# Substitutions in a nanobody against a plasminogen kringle domain

The target is a kringle domain of plasminogen from Notamacropus eugenii.

Target sequence: ECYEGKGENYRGTTSTTISGKKCQAWSSMTPHQHKKTPDNFPNADLIRNYCRNPDGDKSPWCYTMDPTVRWEFCNLEKC

Starting nanobody, numbered sequentially along the chain: QVQLVESGGALVQPGGSLRLSCAASGRTSSIQAMRWYRQAPGKEREWVAYILIASGVKLYEDSVKGRFTISRDDARNTVYLQMNSLKPEDTAVYYCAAKVLVDLGFESYWGQGTQVTVSS

Backbone model:
């Protein structure tokens, strides 16, 4: 699995961060409350806990299941 | 709510080194990531280095890996970019940026930039 550009169109199923943390589901508010939900970003494919780039950062990312680390970039390489 | 001031840009010869500084002030406890971008003439602004505040993870764009190092001085709310083995293609305005948590969302704050020129 790899991403092109900034991964704004990445639609794969990677769900781990660069430090090995499991991604929080986009529809979940636990452990991190947030506003990047499927309802608020319907065109960003915020499905399950898959790494996505809904906000144009440098690469796909996710909220983490570690309550002390809100978000990280994902364990994905650029193509 | 966050102000960023870069310094340290200069004219250097190829193979030289520079250290850029980015001092943050204001509501710095809300900063989630500090990052360096650069913009060469006629090109789009591109990311150079990232430091994630909570995890301490550091990330580098491929063309600068092994030459540039991002670091942070928590006591001074300052982020550094140590640039070694500089090349003419590193010539750019370097911008510091902060990704800040505001009302459960993210906002970006940018500095004014500091010019780095690498030429003989």
């Amino acid at each position: 699995e790899c991403y092109e550009g900034k991964g704004e169109n990445y639609r794969g199923t990677t769900s781990t961060t660069i430090s090995g943390k499991k991604c929080q589901a986009w529809s979940s508010m636990t452990p991190h409350q947030h506003k990047k939900t499927p309802d608020n970003f319907p065109n960003a494919d915020l499905i399950r806990n898959y790494c996505r780039n809904p906000d144009g950062d440098k690469s796909p990312w996710c909220y983490t299941m570690d309550p002390t680390v809100r978000w990280e970039f994902c364990n994905l390489e650029k193509c | 709510q966050v102000q960023l001031v870069e310094s340290g840009g200069a004219l250097v010869q190829p193979g030289g080194s520079l250290r850029l500084s980015c001092a943050a002030s204001g509501r710095t406890s809300s900063i989630q990531a500090m990052r360096w971008y650069r913009q060469a003439p006629g090109k789009e602004r591109e990311w150079v280095a990232y430091i994630l505040i909570a995890s301490g993870v550091k990330l580098y764009e491929d063309s600068v890996k092994g030459r540039f190092t991002i670091s942070r001085d928590d006591a001074r709310n300052t982020v550094y970019l140590q640039m070694n083995s500089l090349k003419p293609e590193d010539t750019a305005v370097y911008y510091c940026a902060a990704k800040v948590l505001v009302d459960l969302g993210f906002e970006s704050y940018w500095g004014q930039g500091t010019q780095v020129t690498v030429s003989s």

Structures and binding effects alike come from computation, not measurement.

The first candidate carries L104S, and its predicted affinity falls far below that of the starting design. In CDR3, L104 rests against the target's Q33, H34 and K35 and makes a backbone hydrogen bond to R70. With serine, the complex cannot be modelled reliably, which suggests that the leucine's nonpolar bulk helps seat the loop. The starting nanobody remains the working design.

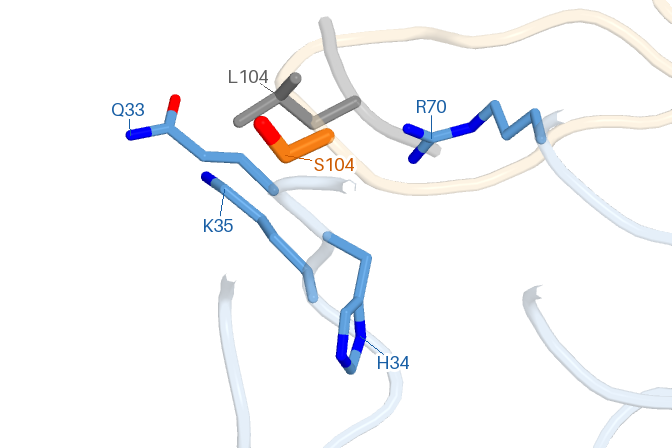
L104S beside target Q33, H34, K35 and R70, with the old side chain in gray, the new one in orange and target residues in blue. Throughout, dashed lines are the polar contacts of just the one model drawn; the text counts only contacts that most of the models share.

The paired CDR2 substitution Y50V/K58I is predicted to be strongly stabilizing for binding. Y50 hydrogen-bonds to target D57 and touches target K58 and F73, whereas valine keeps only F73. The binder's L59 also loses contact with target I18. The binder's own position 58 has no steady partner on the target before or after. Fewer contacts do not explain the gain, and neither substitution can be credited alone. Both enter the working design.

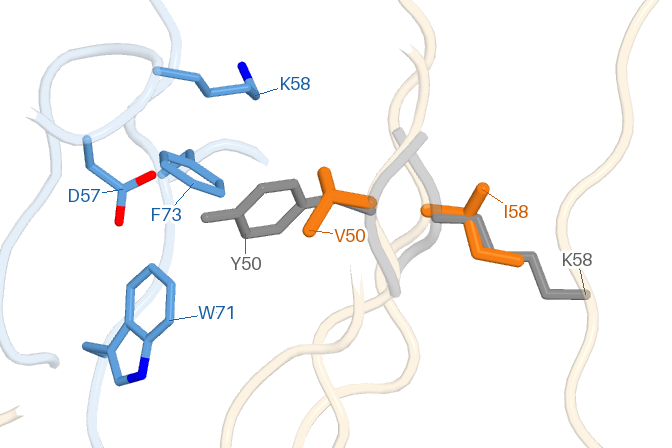
The binder's Y50V/K58I with target D57, K58, W71 and F73.

Modelled binding for K99L is far weaker than for the working design. In CDR3, K99 forms salt bridges with target D55 and D57 while lying against W71. Lysine suits such a site, offering a hydrocarbon stem to the ring and a positive tip to the carboxylates. Leucine yields no dependable binding geometry, probably because it cannot pair with the acids.

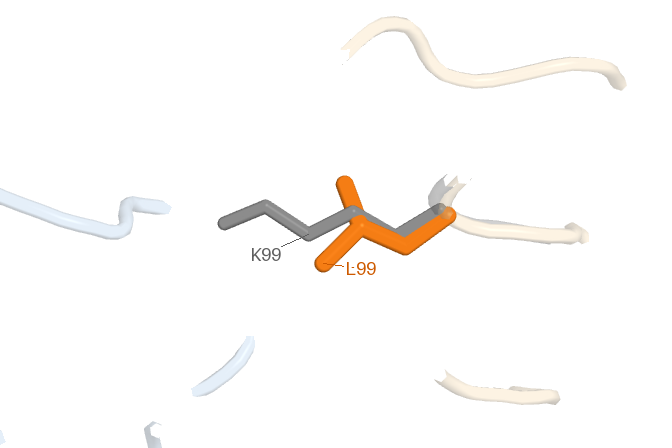
K99L, with the previous binder laid onto the new pose.

Between L104Y and the working design, the predicted advantage lies with the working design. Tyrosine keeps the leucine's contacts with target Q33 and K35 and the backbone hydrogen bond to R70, although the binder's L59 loses touch with target K58. The local contacts do not explain the decline, but a rigid ring may fit this loop less well than a branched chain.

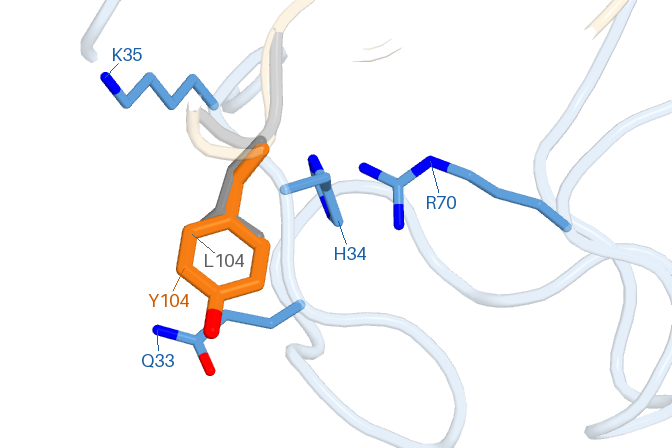
L104Y with target Q33, H34, K35 and R70.

With L101W, predicted affinity improves slightly. This CDR3 leucine touches only target R70, while tryptophan also reaches H34 and Y63, plausibly because its broad ring covers more surface. Nearby, the binder's Q32 gains a hydrogen bond to target R70. The binder's L104 picks up target H34 and trades its backbone hydrogen bond to R70 for one with the K35 backbone. The substitution is carried forward.

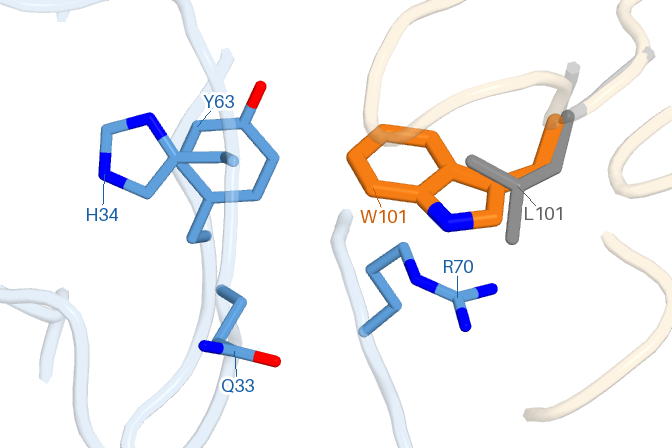
L101W with target Q33, H34, Y63 and R70.

For S55Y, the computed verdict is a large destabilization of binding. The small CDR2 serine sits against target V69 and E72 and hydrogen-bonds to the latter. Tyrosine also has a hydroxyl, but holds it much farther from the backbone. No reliable complex emerges, so crowding and loss of the hydrogen bond are plausible causes, though only inferred.

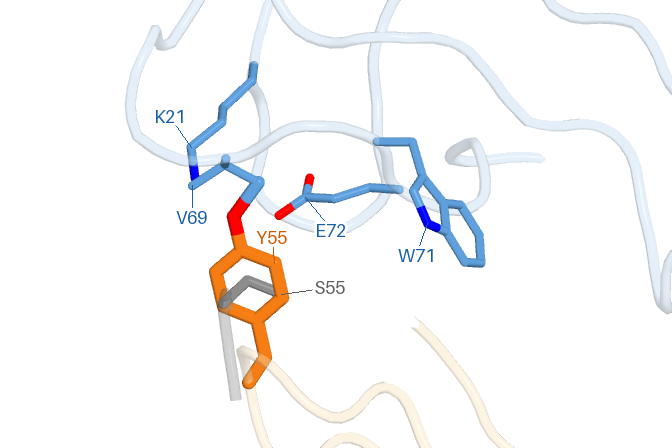
S55Y with target K21, V69, W71 and E72.

The K99F candidate is expected to bind far more weakly than the working design. Phenylalanine could in principle lie against target W71, as lysine does, but it cannot replace the salt bridges to D55 and D57, and the nanobody's placement becomes uncertain. Together with K99L, this suggests that hydrophobic surface alone is not enough here.

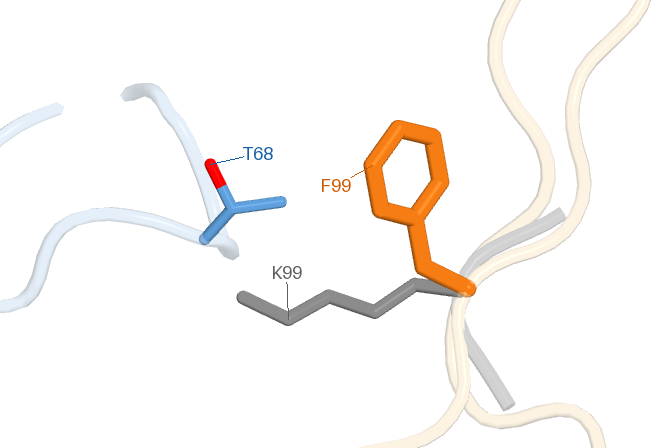
K99F with target T68, the previous binder laid onto the new pose.

Set against W101R/D103Q, the working design holds a large predicted advantage. The pair replaces the ring that covers target H34, Y63 and R70, along with a CDR3 aspartate that makes a backbone hydrogen bond to target K35. A more positive loop may be repelled near R70 and K35, but there is no trustworthy structure to show it, and the two effects cannot be separated.

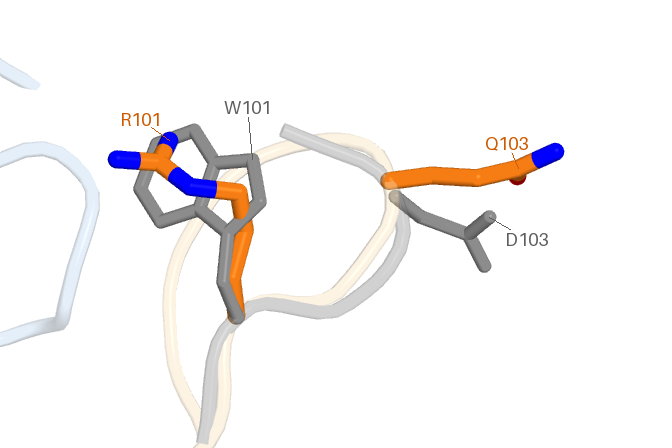
W101R/D103Q, with the previous binder laid onto the new pose.

Introducing Q32E improves predicted affinity. In CDR1, glutamine hydrogen-bonds to target R70 and leans on W71. Glutamate has nearly the same shape, but it lies against R70, forms a salt bridge with it and hydrogen-bonds to W71. The gain probably comes from adding a complementary charge where the side chain already reaches the arginine. E32 joins the working design.

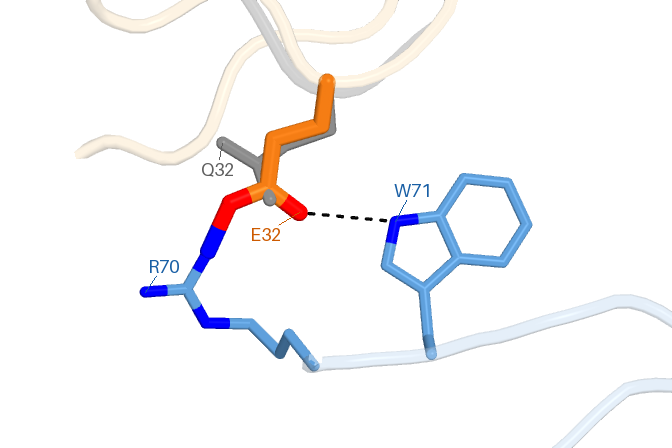
Q32E with target R70 and W71.

The combination K99R/W101D is computed to be strongly destabilizing for binding. Arginine retains the salt bridges to target D55 and D57 and the contact with W71. Aspartate gains a salt bridge to target R70 but gives up the tryptophan's packing on H34, Y63 and R70.

Elsewhere in the binder, F106 exchanges target W61 for K36 and D55, E32 loses its packing against target R70, and L104 loses its backbone bond to target K35. The added charge pair apparently cannot offset these shifts, although either substitution could be responsible.

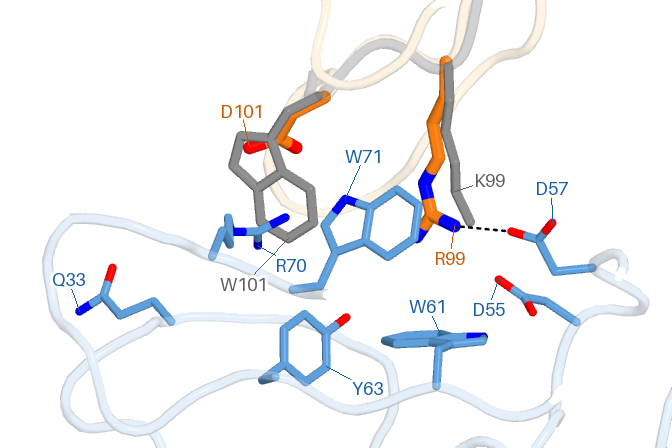
K99R/W101D with target D55, D57, W61, Y63, R70 and W71.

Predicted binding strength for L59D is about level with the working design. This CDR2 leucine contacts target K58 and F73. Aspartate lets go of F73 but stays against the lysine and forms a salt bridge with it, so an electrostatic gain may balance a nonpolar loss. The working design keeps leucine.

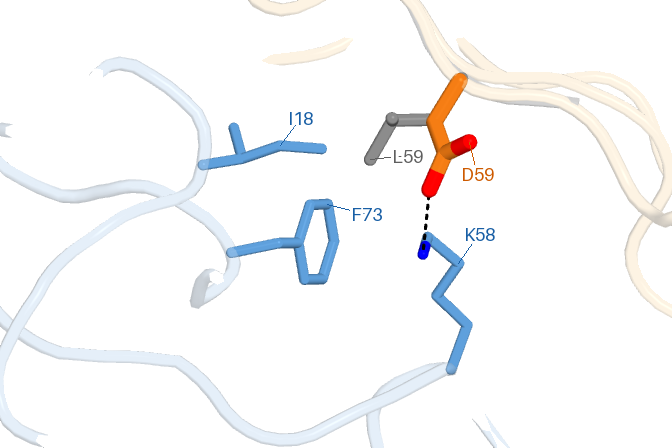
L59D with target I18, K58 and F73.

Comparing V57M with the working design gives a slight predicted edge to the working design. The CDR2 valine touches only target I18, while the longer methionine also reaches E72 and F73. The binder's L59 gains target I18, but its F106 loses target Y63. That loss, or the cost of ordering a flexible side chain, may outweigh the added contacts.

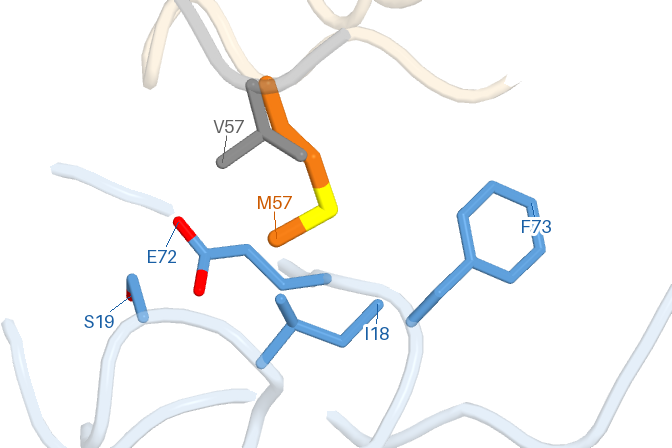
V57M with target I18, S19, E72 and F73.

With V50Y/W101D, predicted affinity worsens sharply. The restored tyrosine recovers its hydrogen bond to target D57 and its contact with target K58, while aspartate again exchanges the tryptophan's packing for a salt bridge to R70. The binder's E32 no longer packs against that arginine, and its L104 shifts a backbone bond from target K35 to R70. Both candidates containing W101D fare poorly, which casts suspicion on it, but this one also reverses half of an earlier favorable pair.

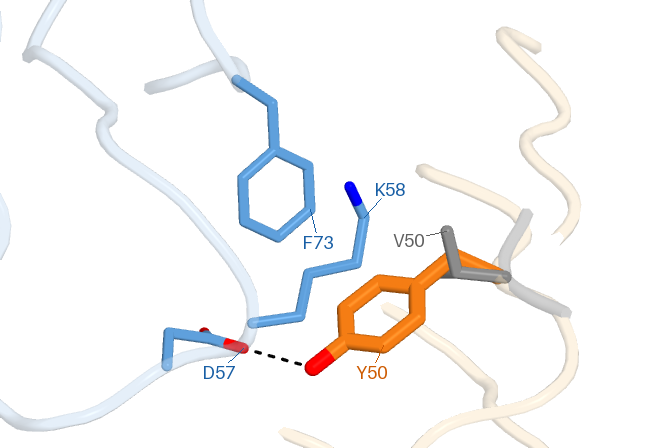
V50Y with target D57, K58 and F73.

The substitution D103E is modelled as roughly neutral for binding. Either acid makes the backbone hydrogen bond to target K35, and the binder's L59 loses its contact with target K58 at no evident net cost. Preserving the charge and the bond seems to make the extra methylene tolerable. Aspartate stays.

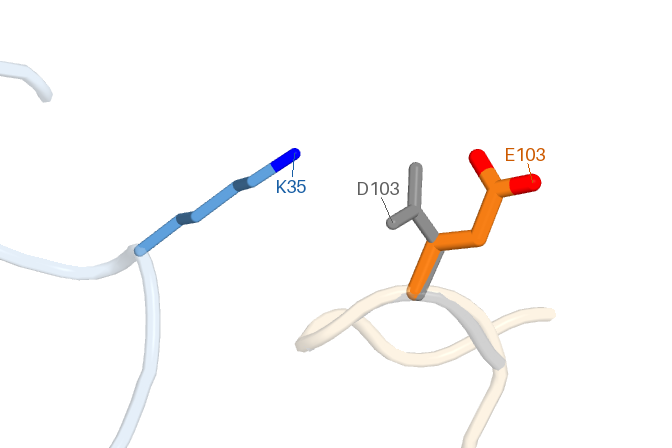
D103E with target K35.

Computed binding for S55L/L104Y is far weaker than for the working design. Leucine lacks the hydroxyl that serine can offer target E72, and tyrosine enlarges the side chain beside target Q33, H34 and K35. The modelled arrangement is too uncertain to assign new contacts. L104Y alone is unfavorable in an earlier working design, as is a larger residue at 55, so both may contribute.

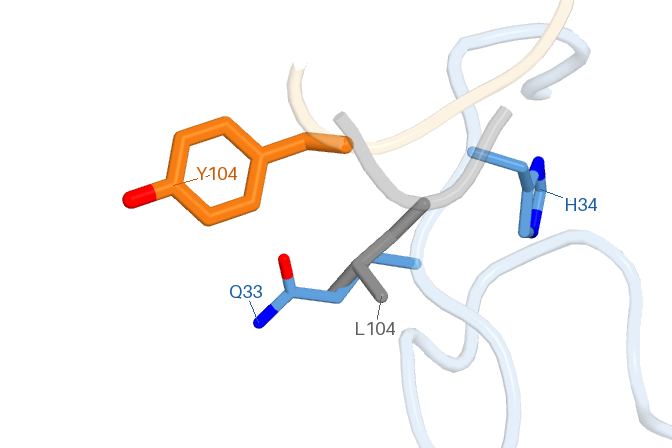
L104Y with target Q33 and H34, the previous binder laid onto the new pose.

Between L59F and the working design, the prediction heavily favors the working design. Phenylalanine keeps target K58 and F73 and adds I18, but its CDR2 neighbors lose packing: V50 with target F73, L52 with target E72, and S55 with target V69. Since the smaller aspartate is tolerated, the ring's bulk may be displacing the surrounding loop.

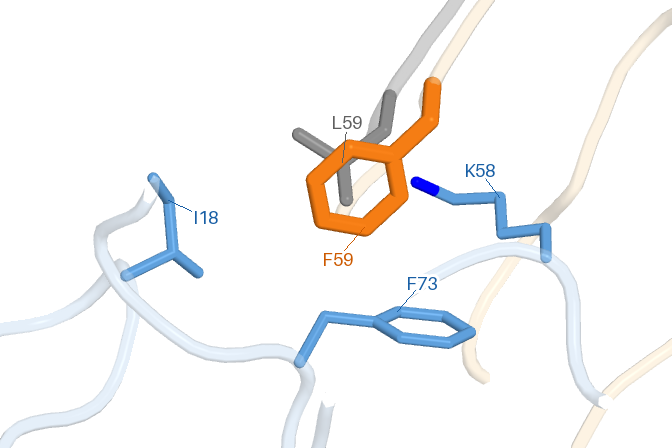
L59F with target I18, K58 and F73.

The candidate L59Y/K99N shows a large drop in predicted affinity. It puts another ring in place of the leucine that touches target K58 and F73, and a short, neutral amide in place of the lysine that bridges target D55 and D57. No binding mode can be assigned with confidence. Each change resembles an unfavorable single substitution, but their shares are unknown.

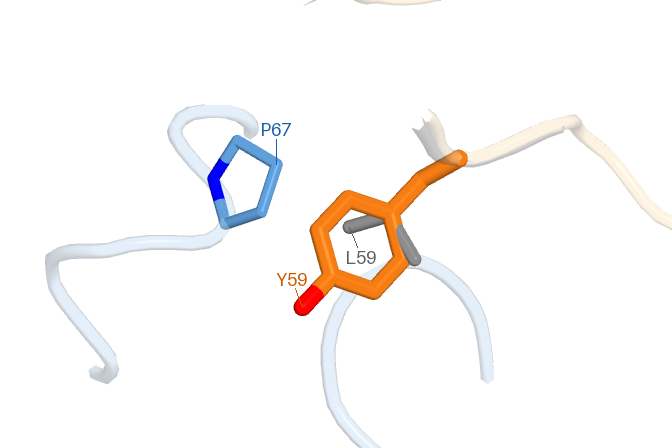
L59Y with target P67, the previous binder laid onto the new pose.

Applied to the current working design, L104S is predicted to destabilize binding. Serine still touches target K35 but loses Q33, H34 and the bond to the K35 backbone, consistent with its being too small to cover this loop. The penalty is milder than in the starting nanobody, perhaps because the substitutions adopted since then help hold the complex together. Leucine is retained.

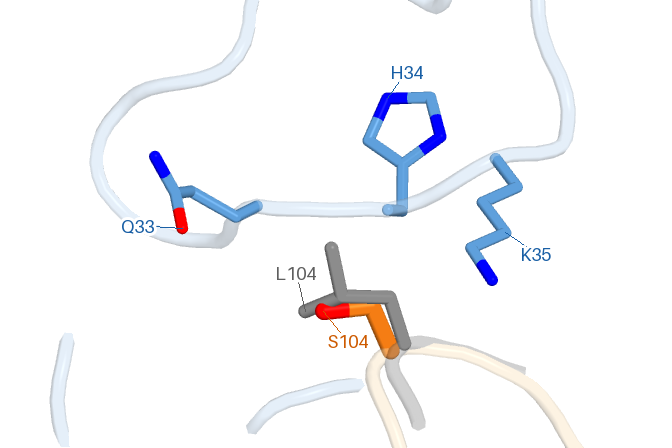
L104S with target Q33, H34 and K35.

The best design overall carries Q32E/Y50V/K58I/L101W. It is predicted to bind far better than the starting nanobody, with a confidently modelled interface.

Final sequence: QVQLVESGGALVQPGGSLRLSCAASGRTSSIEAMRWYRQAPGKEREWVAVILIASGVILYEDSVKGRFTISRDDARNTVYLQMNSLKPEDTAVYYCAAKVWVDLGFESYWGQGTQVTVSS

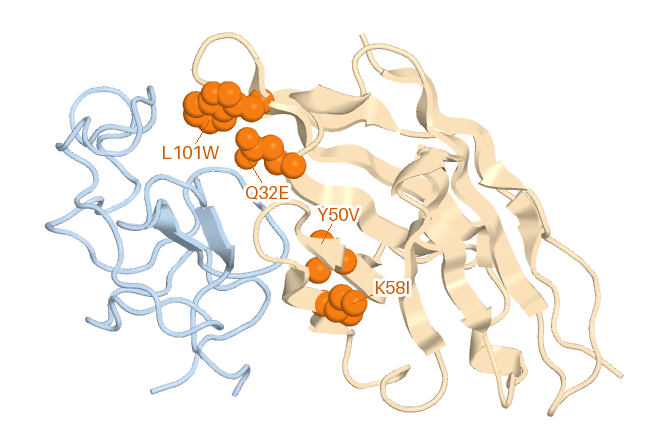
The final complex, with the target in pale blue, the binder in pale orange and the side chains that differ from the start as orange spheres.

The predictions favor a binder that matches this target's charges while covering the aromatic surface beside them. Target D55 and D57 call for a positive side chain at binder position 99, with lysine the best supported, and the binder's R35 also pairs with D57. Target R70 is best met by glutamate at 32 and, by a slight margin over leucine, tryptophan at 101. Leucine at 104 suits the target's Q33 to K35 loop, and either acid serves at 103. The binder's F106 and L52 lie against target aromatic rings, though neither is varied here.

In CDR2, the predictions favor modest side chains: serine at 55, valine at 57, leucine or aspartate at 59, and valine at 50 together with isoleucine at 58. They argue against removing the charge at 99, placing rings at 55 or 59, and replacing L104 with serine or tyrosine. Charged replacements for W101 also look unfavorable, although they appear only in pairs. An added contact or salt bridge is no assurance of better predicted binding, especially when neighboring residues lose their own hold on the target.